The starting design was a 114-residue nanobody, modelled with all three of its CDR loops against an SH3 domain-containing protein from Sphingomonadales. All structures and binding outcomes described here were computed, not measured.

Target: MTAPPQSFMLCGPTAKKAHATLPARGDLAHIGLAGIIFAPYYAIPMPHRARKGSTISVAADPEAAACGQLAASDVFDVLDIAGDWAWGGTPCGQTGYVPAALLEPLS

Starting nanobody: QVQLVESGGGLVQVGGSLRLSCVVSGSTFSYSMIGWYRQAPGKRREMVADIFANYPPDYAGSVKGRFTISRDNAKKTSYLQMNNVKPEDTGVYYCRLDTRGSYWGQGTQVTVSS

Predicted structure:
């Protein structure tokens, strides 16, 4: 089997997964996790579209390690925006930080 | 309060050159997207070029090779160098800053005369 030229995780509107794929961090979790895990706050995702390709980072820091990839026009569901960074996840469960400047709201 | 002020517009002959400037105040600048858009009469505003932080810039196909976007973070200024201008480059040029939100300048007119 030849290695494909891409190693990206497949994402699509039907890639719905168990609640373990919804974004959560110490202070904030996706509203779908209410009643399942404890968090001080829950948020309804705000869909955004990437204006350019970007890494998804483990922290709100330009030098943070990448934990995912976001192609131009991909959807990123935003749960929090603070400073220059948006935190959230992709529909298929990649979670992390993306520069807010690279996202535009879908609605 | 964020303000963007474009300057450098005017009349330019076909094949000539012009440099536009956009000075940003009231916002962080270095980790942002700054871009140039243009609108000809009766047409939709279209992207010309943009640049995020210190990453390579992107250009509309119609201006690639002729226009160059740059930024000076110390002066909070973006430049659009327009070379070999064509009549279809005529329009109002707007700068746009994207941080947490989007901000627009008031525009500067560029008119390419034949």
């Amino acid at each position: 089997m030849t290695a494909p030229p891409q190693s990206f995780m497949l994402c699509g509107p039907t890639a719905k997964k168990a609640h373990a794929t919804l974004p959560a961090r110490g202070d904030l979790a996706h509203i779908g996790l209410a009643g399942i895990i404890f968090a001080p706050y829950y948020a309804i995702p705000m869909p955004h579209r990437a204006r350019k390709g970007s890494t998804i980072s483990v922290a709100a820091d330009p030098e943070a390690a990448a934990c995912g990839q976001l192609a131009a026009s991909d959807v990123f569901d935003v749960l929090d925006i603070a400073g220059d960074w948006a935190w959230g996840g992709t529909p298929c469960g990649q979670t992390g930080y993306v520069p807010a400047a690279l996202l535009e709201p879908l609605s | 309060q964020v303000q963007l002020v474009e300057s450098g517009g005017g009349l330019v002959q076909v094949g000539g050159s012009l440099r536009l400037s956009c000075v940003v105040s009231g916002s962080t600048f270095s980790y942002s997207m700054i871009g140039w858009y243009r609108q000809a009469p009766g047409k939709r505003r279209e992207m010309v070029a943009d640049i995020f932080a210190n990453y390579p810039p992107d250009y509309a196909g119609s201006v690639k090779g002729r226009f160059t976007i740059s930024r000076d973070n110390a002066k909070k200024t973006s430049y659009l160098q327009m070379n070999n201008v064509k009549p279809e480059d005529t329009g109002v040029y707007y700068c746009r800053l994207d941080t947490r939100g989007s901000y627009w300048g008031q525009g500067t007119q560029v008119t390419v005369s034949s």

Numbering runs sequentially along each chain rather than following an antibody scheme. The nanobody's Asp50 and Asp58 formed salt bridges with target Lys52, and its Asp98 formed one with target Arg51. Its Tyr31 and Phe52 rested on a largely nonpolar surface around target Trp85, Pro99 and Leu102, while Thr99 made a backbone hydrogen bond with target Ala101. Every trial changed only the nanobody and was compared with the parent sequence, the best design up to that point.

Trial 1, Arg100Leu in CDR3, was predicted to be harmful. The arginine had lain against target Ile81 and Gly83, and the variant could not be placed with confidence. A long side chain with a polar tip may suit this spot better than a branched hydrocarbon.

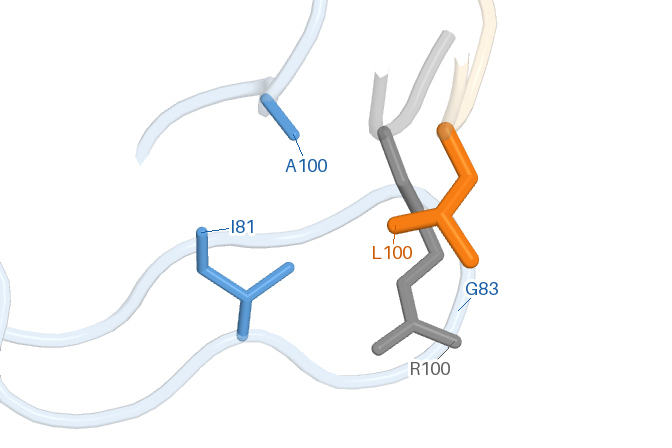
Arg100Leu near target Ile81, Gly83 and Ala100, with the old side chain in gray, the new one in orange and target residues in blue. Dashes in these pictures mark polar contacts in a single prediction; some don't hold up in repeat predictions, and the text doesn't count them.

In trial 2, Thr28Met with Phe52Leu gave a predicted loss. Thr28 in CDR1 had only grazed target Asp84, whereas Phe52 in CDR2 had covered target Pro99, Ala101 and Leu102. No reliable pose emerged. Leucine may have covered that patch less well, though neither change was tested alone.

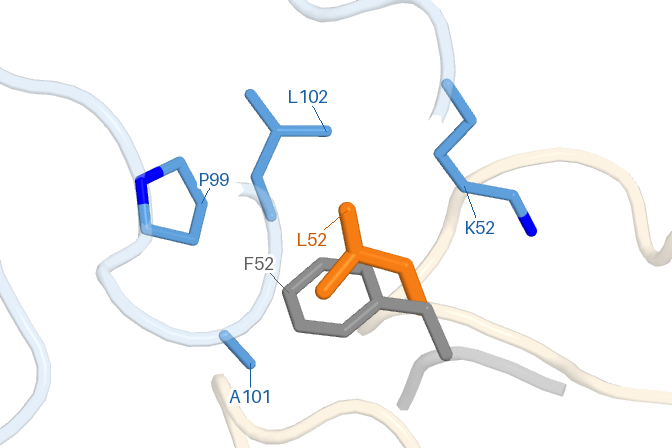
Phe52Leu beside target Lys52, Pro99, Ala101 and Leu102.

Trial 3 paired Phe52Leu with Asp98Gln and was expected to reduce affinity. Besides giving up the aromatic ring, it removed the CDR3 charge that paired with target Arg51. The binding geometry was uncertain, and the two effects could not be separated.

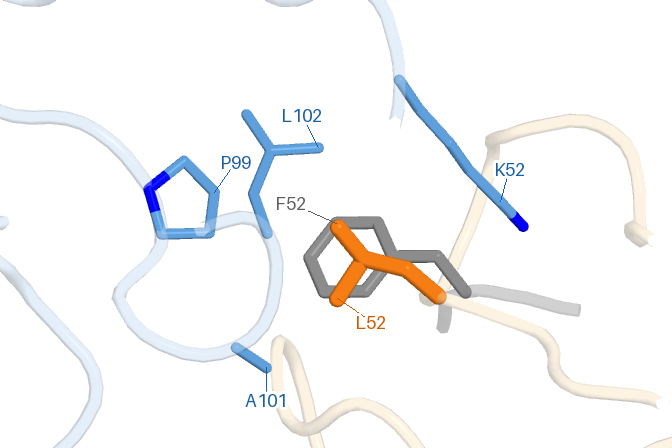
Phe52Leu with target Pro99, Ala101, Leu102 and Lys52.

Arg96His and Arg100Val, both in CDR3, brought a predicted loss in trial 4. Arg96 had sat near the like charge of target Arg51, so replacing it could have eased repulsion. Any such benefit may have been outweighed by shortening the side chain facing target Ile81, but there was no dependable pose to check.

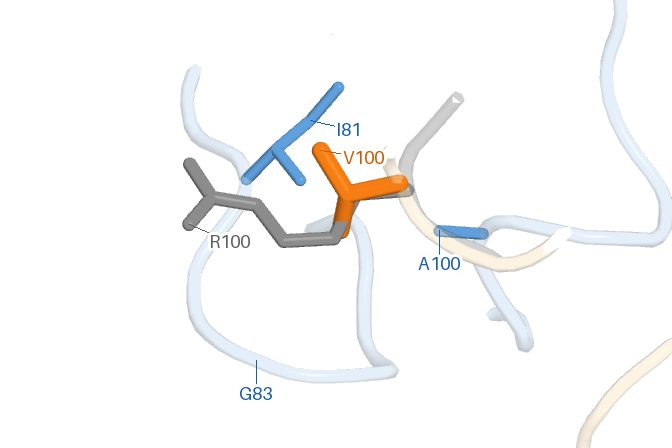
Arg100Val near target Ile81, Gly83 and Ala100.

Trial 5 combined Tyr31Leu and Tyr55Ile, which were predicted to be harmless, with no clear gain. Tyr31 in CDR1 had contacted target Pro62, Asp84, Trp85 and Pro99, while Tyr55 in CDR2 had no steady partner. The new contacts were unresolved, and the parent sequence stayed.

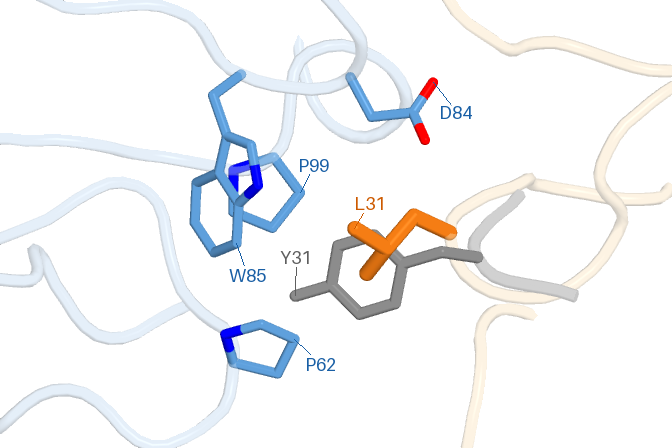
Tyr31Leu among target Pro62, Asp84, Trp85 and Pro99.

Trial 6 made Ser30Arg, Tyr31Leu, Asn54Gly and Tyr55Ile together, for a predicted gain. Leu31 kept contact with target Asp84 and Trp85, and Ile55 gained packing against target Lys52 and Leu102. Arg30 brushed target Pro62 and Glu63, while Gly54, like the asparagine before it, had no steady contact. Elsewhere, Arg100 gained a hydrogen bond to the backbone of target Gly83, but Asp98 lost its packing and Thr99 its hydrogen bond with target Ala101. Comparison with trial 5 suggested that Arg30 or Gly54 contributed. All four changes were carried forward.

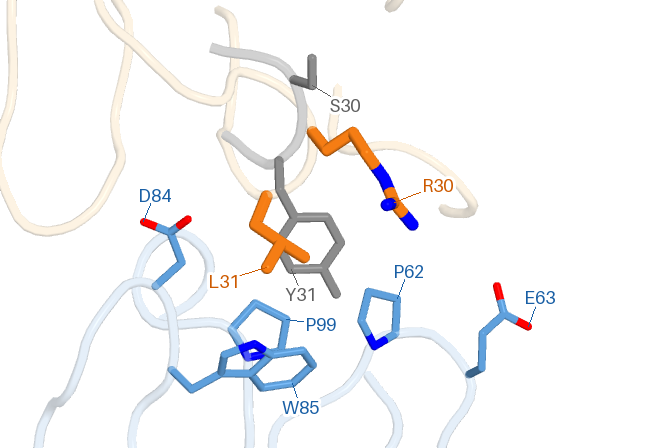
Tyr31Leu and Ser30Arg near target Pro62, Glu63, Asp84 and Trp85.

In trial 7, Ser32Ala, Met33Leu and Asp98Leu were expected to enhance affinity. Position 32 in CDR1 still only skimmed target Ala101, and Phe52 lost its contact with that residue. Where Met33 had touched target Arg51 and Lys52, Leu33 touched only the lysine. Leu98 replaced the salt bridge to Arg51 with packing. Arginine and lysine have hydrocarbon stems that nonpolar neighbours can cover, which may explain why this exchange worked. The three changes joined the parent sequence.

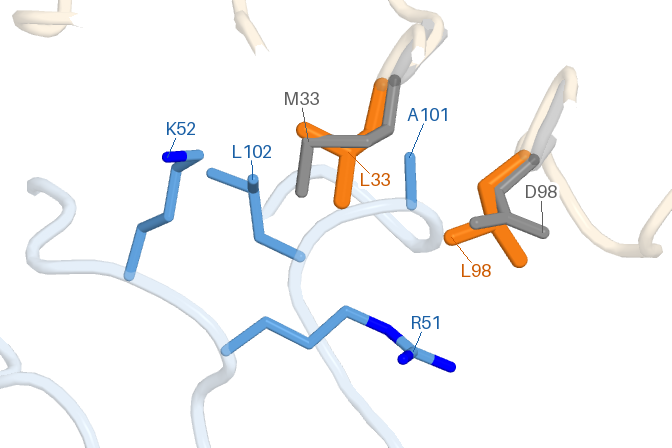
Met33Leu and Asp98Leu beside target Arg51, Lys52 and Ala101.

Thr28Asn, Asp58Trp and Thr99Phe produced a large predicted loss in trial 8. Thr28 by then hydrogen-bonded to target Asp84, Asp58 in CDR2 paired with target Lys52, and Thr99 lightly touched target Asp84, Ala100 and Ala101. The variant found no convincing placement. Lost charge pairing and two bulky new rings were both plausible causes.

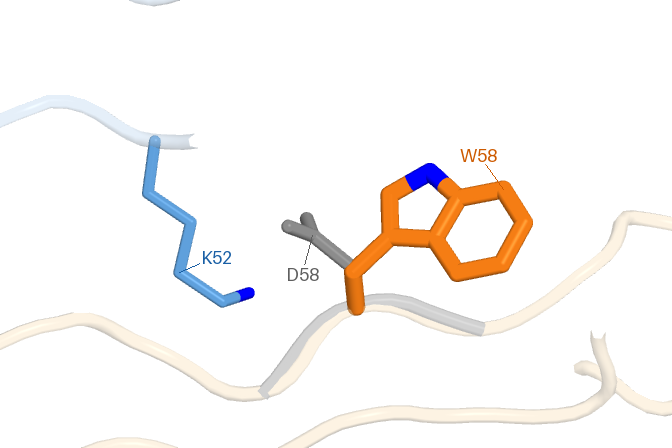
Asp58Trp beside target Lys52, with the variant laid onto the earlier design's pose.

Trial 9, Leu33Thr with Arg100Gln, was predicted to be very harmful. Leu33 had lain along target Lys52, and Arg100 had contacted target Ile81 and Gly83. A short, polar threonine might cover the lysine poorly, but the uncertain model and the paired changes left the cause open.

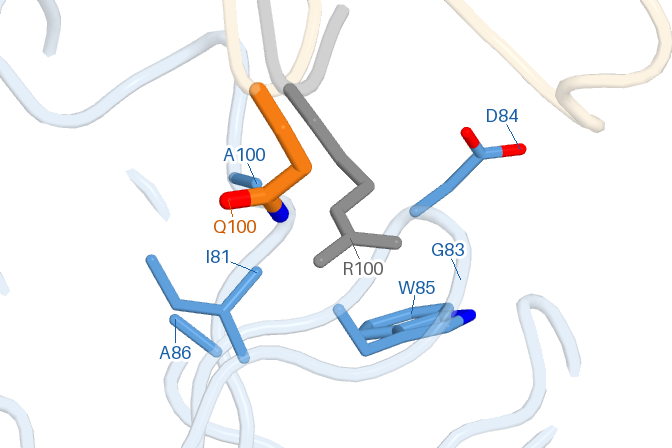
Arg100Gln near target Ile81, Gly83 and Ala100, with the variant superimposed on the earlier design's pose.

Trial 10 tested Asp50Gly alone, and it was expected to reduce affinity sharply. Glycine removed one of the two CDR2 carboxylates paired with target Lys52, and no clear binding mode remained. That salt bridge was probably important, although added backbone flexibility could also have mattered.

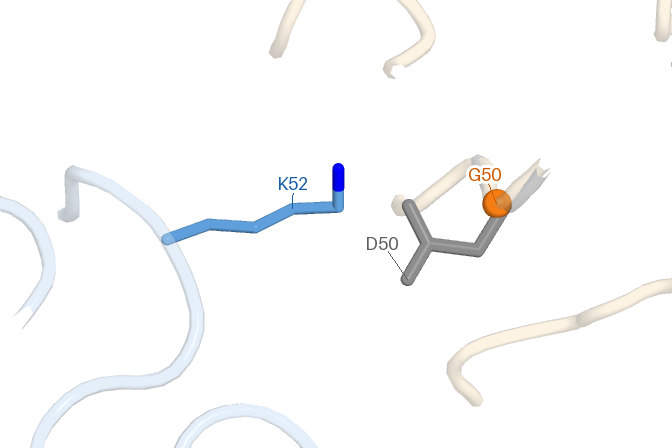
Asp50Gly beside target Lys52, with the variant laid onto the earlier design's pose.

In trial 11, Asp58Glu was predicted to be helpful. The salt bridge with target Lys52 persisted, while Arg100 lost its packing against target Gly83. Glutamate carries the same charge one carbon farther out and may have reached the lysine more comfortably. The change was kept.

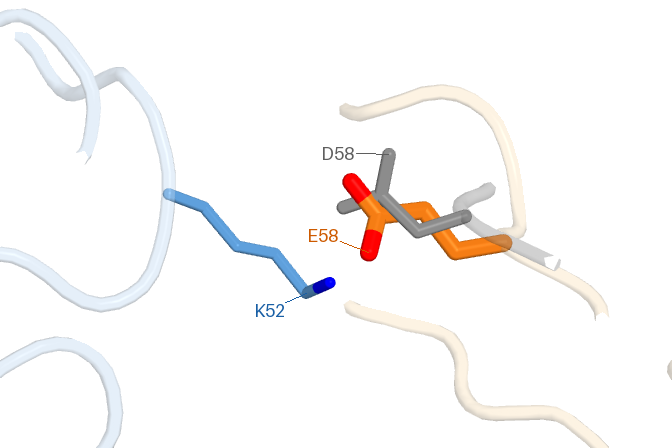
Asp58Glu next to target Lys52.

Trial 12 introduced Thr28Val, Ala32Pro and Leu98Phe, with a large predicted loss. Valine lacked the hydroxyl that Thr28 could offer target Asp84, and proline may have distorted CDR1 where Ala32 grazed target Ala101. Leu98 had rested on target Arg51, but its replacement could not be located reliably.

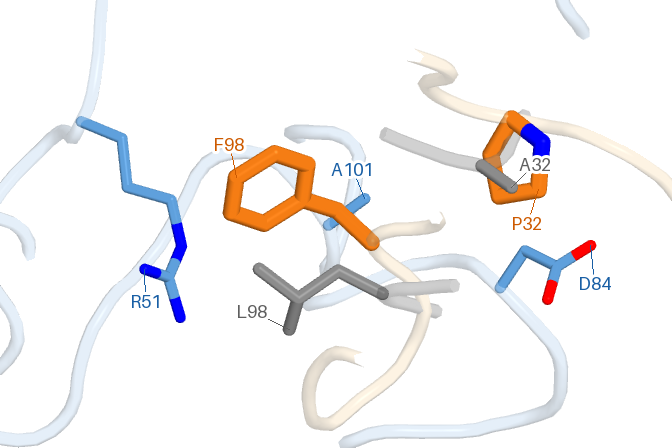
Leu98Phe and Ala32Pro near target Arg51, Asp84 and Ala101.

Leu33Glu, in trial 13, was predicted to be strongly harmful. Leucine had packed against target Lys52, and the variant had no trustworthy pose. Although an acid beside a lysine can look attractive, Asp50 and Glu58 already supplied that charge. Position 33 appeared to need nonpolar bulk instead.

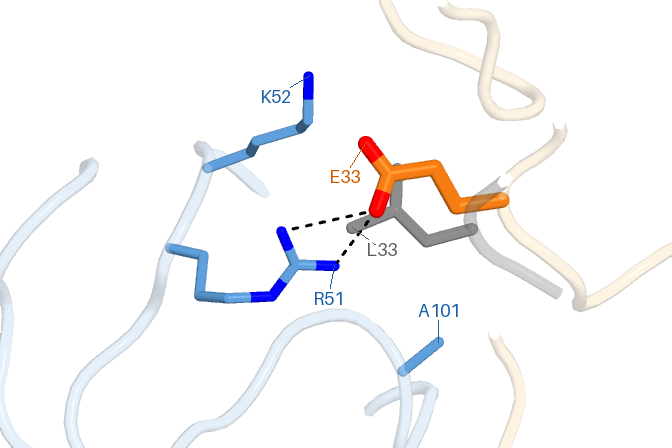
Leu33Glu near target Arg51, Lys52 and Ala101.

Trial 14 combined Leu31Ile, Ala32Thr and Phe52Tyr and was expected to reduce affinity greatly. Leu31 had fitted against target Pro62, Asp84 and Trp85, Ala32 beside target Ala101, and Phe52 against target Pro99 and Leu102. Branching near the CDR1 backbone or a hydroxyl on the nonpolar patch might have spoiled the fit, but the model was too uncertain to say.

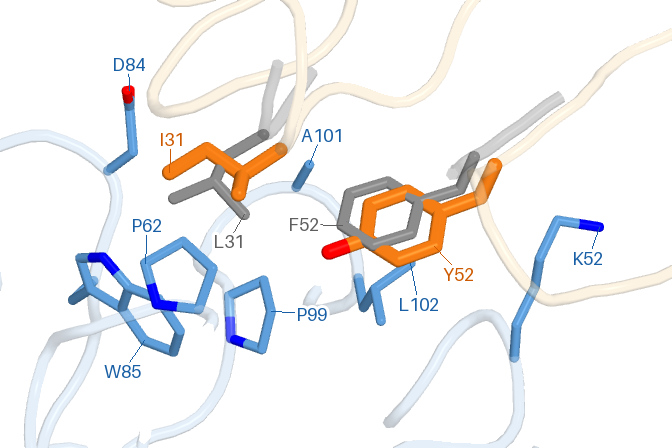
Leu31Ile and Phe52Tyr among target Pro62, Asp84, Trp85, Pro99 and Leu102.

In trial 15, Leu31Val, Ala32Pro, Glu58Asp and Leu98Phe gave a heavy predicted loss. They shortened the side chains facing target Trp85 and Lys52, constrained CDR1 and enlarged the residue on target Arg51. The new contacts could not be established. Proline at 32 and phenylalanine at 98 were shared with trial 12, but neither was isolated.

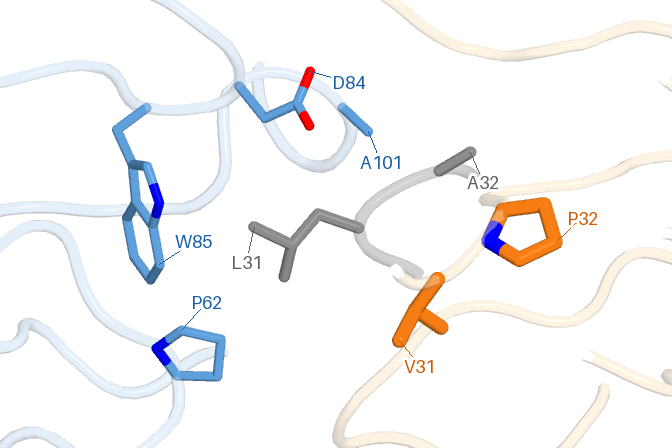
Leu31Val and Ala32Pro near target Pro62, Asp84, Trp85 and Ala101, with the variant superimposed on the earlier design's pose.

Trial 16, Arg100Gln alone, was predicted to be harmless. Glutamine kept the packing on target Ile81 and added contact with target Gly83, including a hydrogen bond to its backbone. Positive charge therefore seemed dispensable here, which pointed to Leu33Thr as the likelier problem in trial 9. With no clear gain, the parent sequence retained arginine.

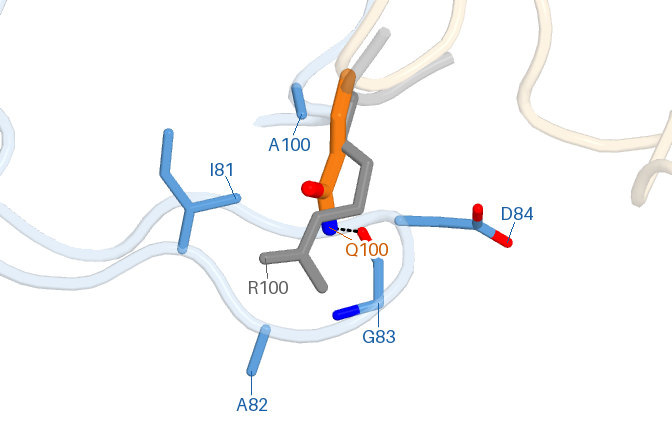
Arg100Gln beside target Ile81, Gly83 and Ala100.

Arg30Lys with Leu98Phe was expected to enhance affinity in trial 17. Arg30 had by then packed on target Pro62 and formed a salt bridge with target Glu63, whereas Lys30 made no steady contact. Phe98 kept target Arg51 and also reached Ala101, and Arg96 no longer sat close to Arg51. Broader packing and less repulsion may have outweighed the lost salt bridge. Both changes were kept, suggesting that Phe98 alone had not caused the losses in trials 12 and 15.

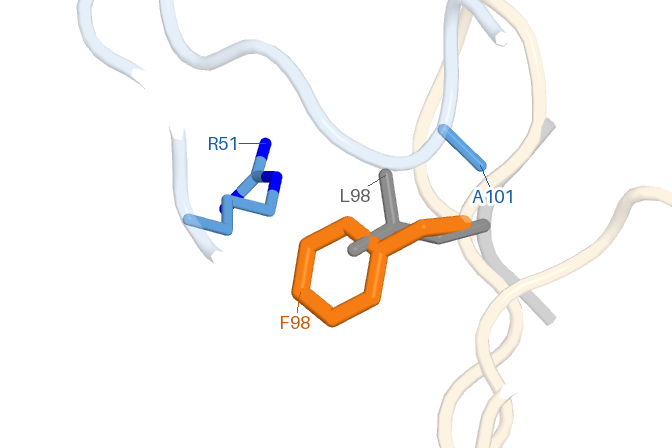
Leu98Phe with target Arg51 and Ala101.

The design from trial 17 was the best overall, with a large predicted gain over the start and a moderately confident modelled interface. It carried Ser30Lys, Tyr31Leu, Ser32Ala, Met33Leu, Asn54Gly, Tyr55Ile, Asp58Glu and Asp98Phe.

Final nanobody: QVQLVESGGGLVQVGGSLRLSCVVSGSTFKLALIGWYRQAPGKRREMVADIFAGIPPEYAGSVKGRFTISRDNAKKTSYLQMNNVKPEDTGVYYCRLFTRGSYWGQGTQVTVSS

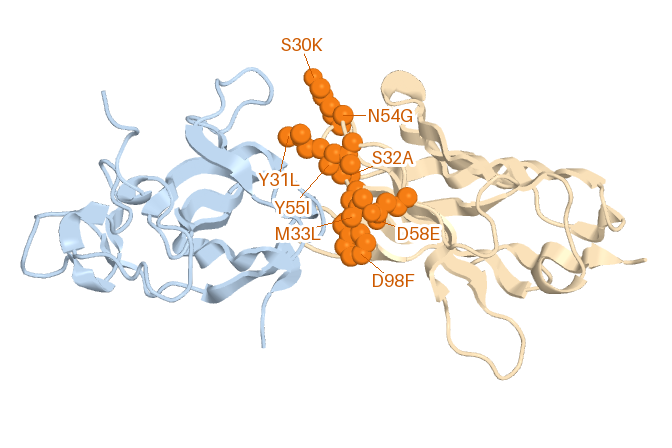
The whole final complex, with the target in pale blue, the nanobody in pale orange and side chains that differ from the start as orange spheres.

Overall, the predictions favored surrounding target Lys52 with two acids, Asp50 and Glu58, and two nonpolar side chains, Leu33 and Ile55. They also favored nonpolar packing by Leu31 on target Pro62, Asp84 and Trp85, by Phe52 on target Pro99 and Leu102, and by Phe98 on target Arg51 and Ala101. Polar contacts completed the interface: the nanobody's Thr28 bonded to target Asp84, its Thr99 backbone to that of target Ala101, and its Arg100 to the backbone of target Ile81. Position 100 appeared to want a long, polar side chain, either arginine or glutamine.

The clearest things to avoid, according to the predictions, were removing the acid at nanobody position 50, adding one at 33 and placing leucine at 100. Proline at 32, isoleucine or valine at 31, and replacements of Thr28 or Phe52 appeared only in variants with predicted losses, but always alongside other changes, so those cautions were less certain.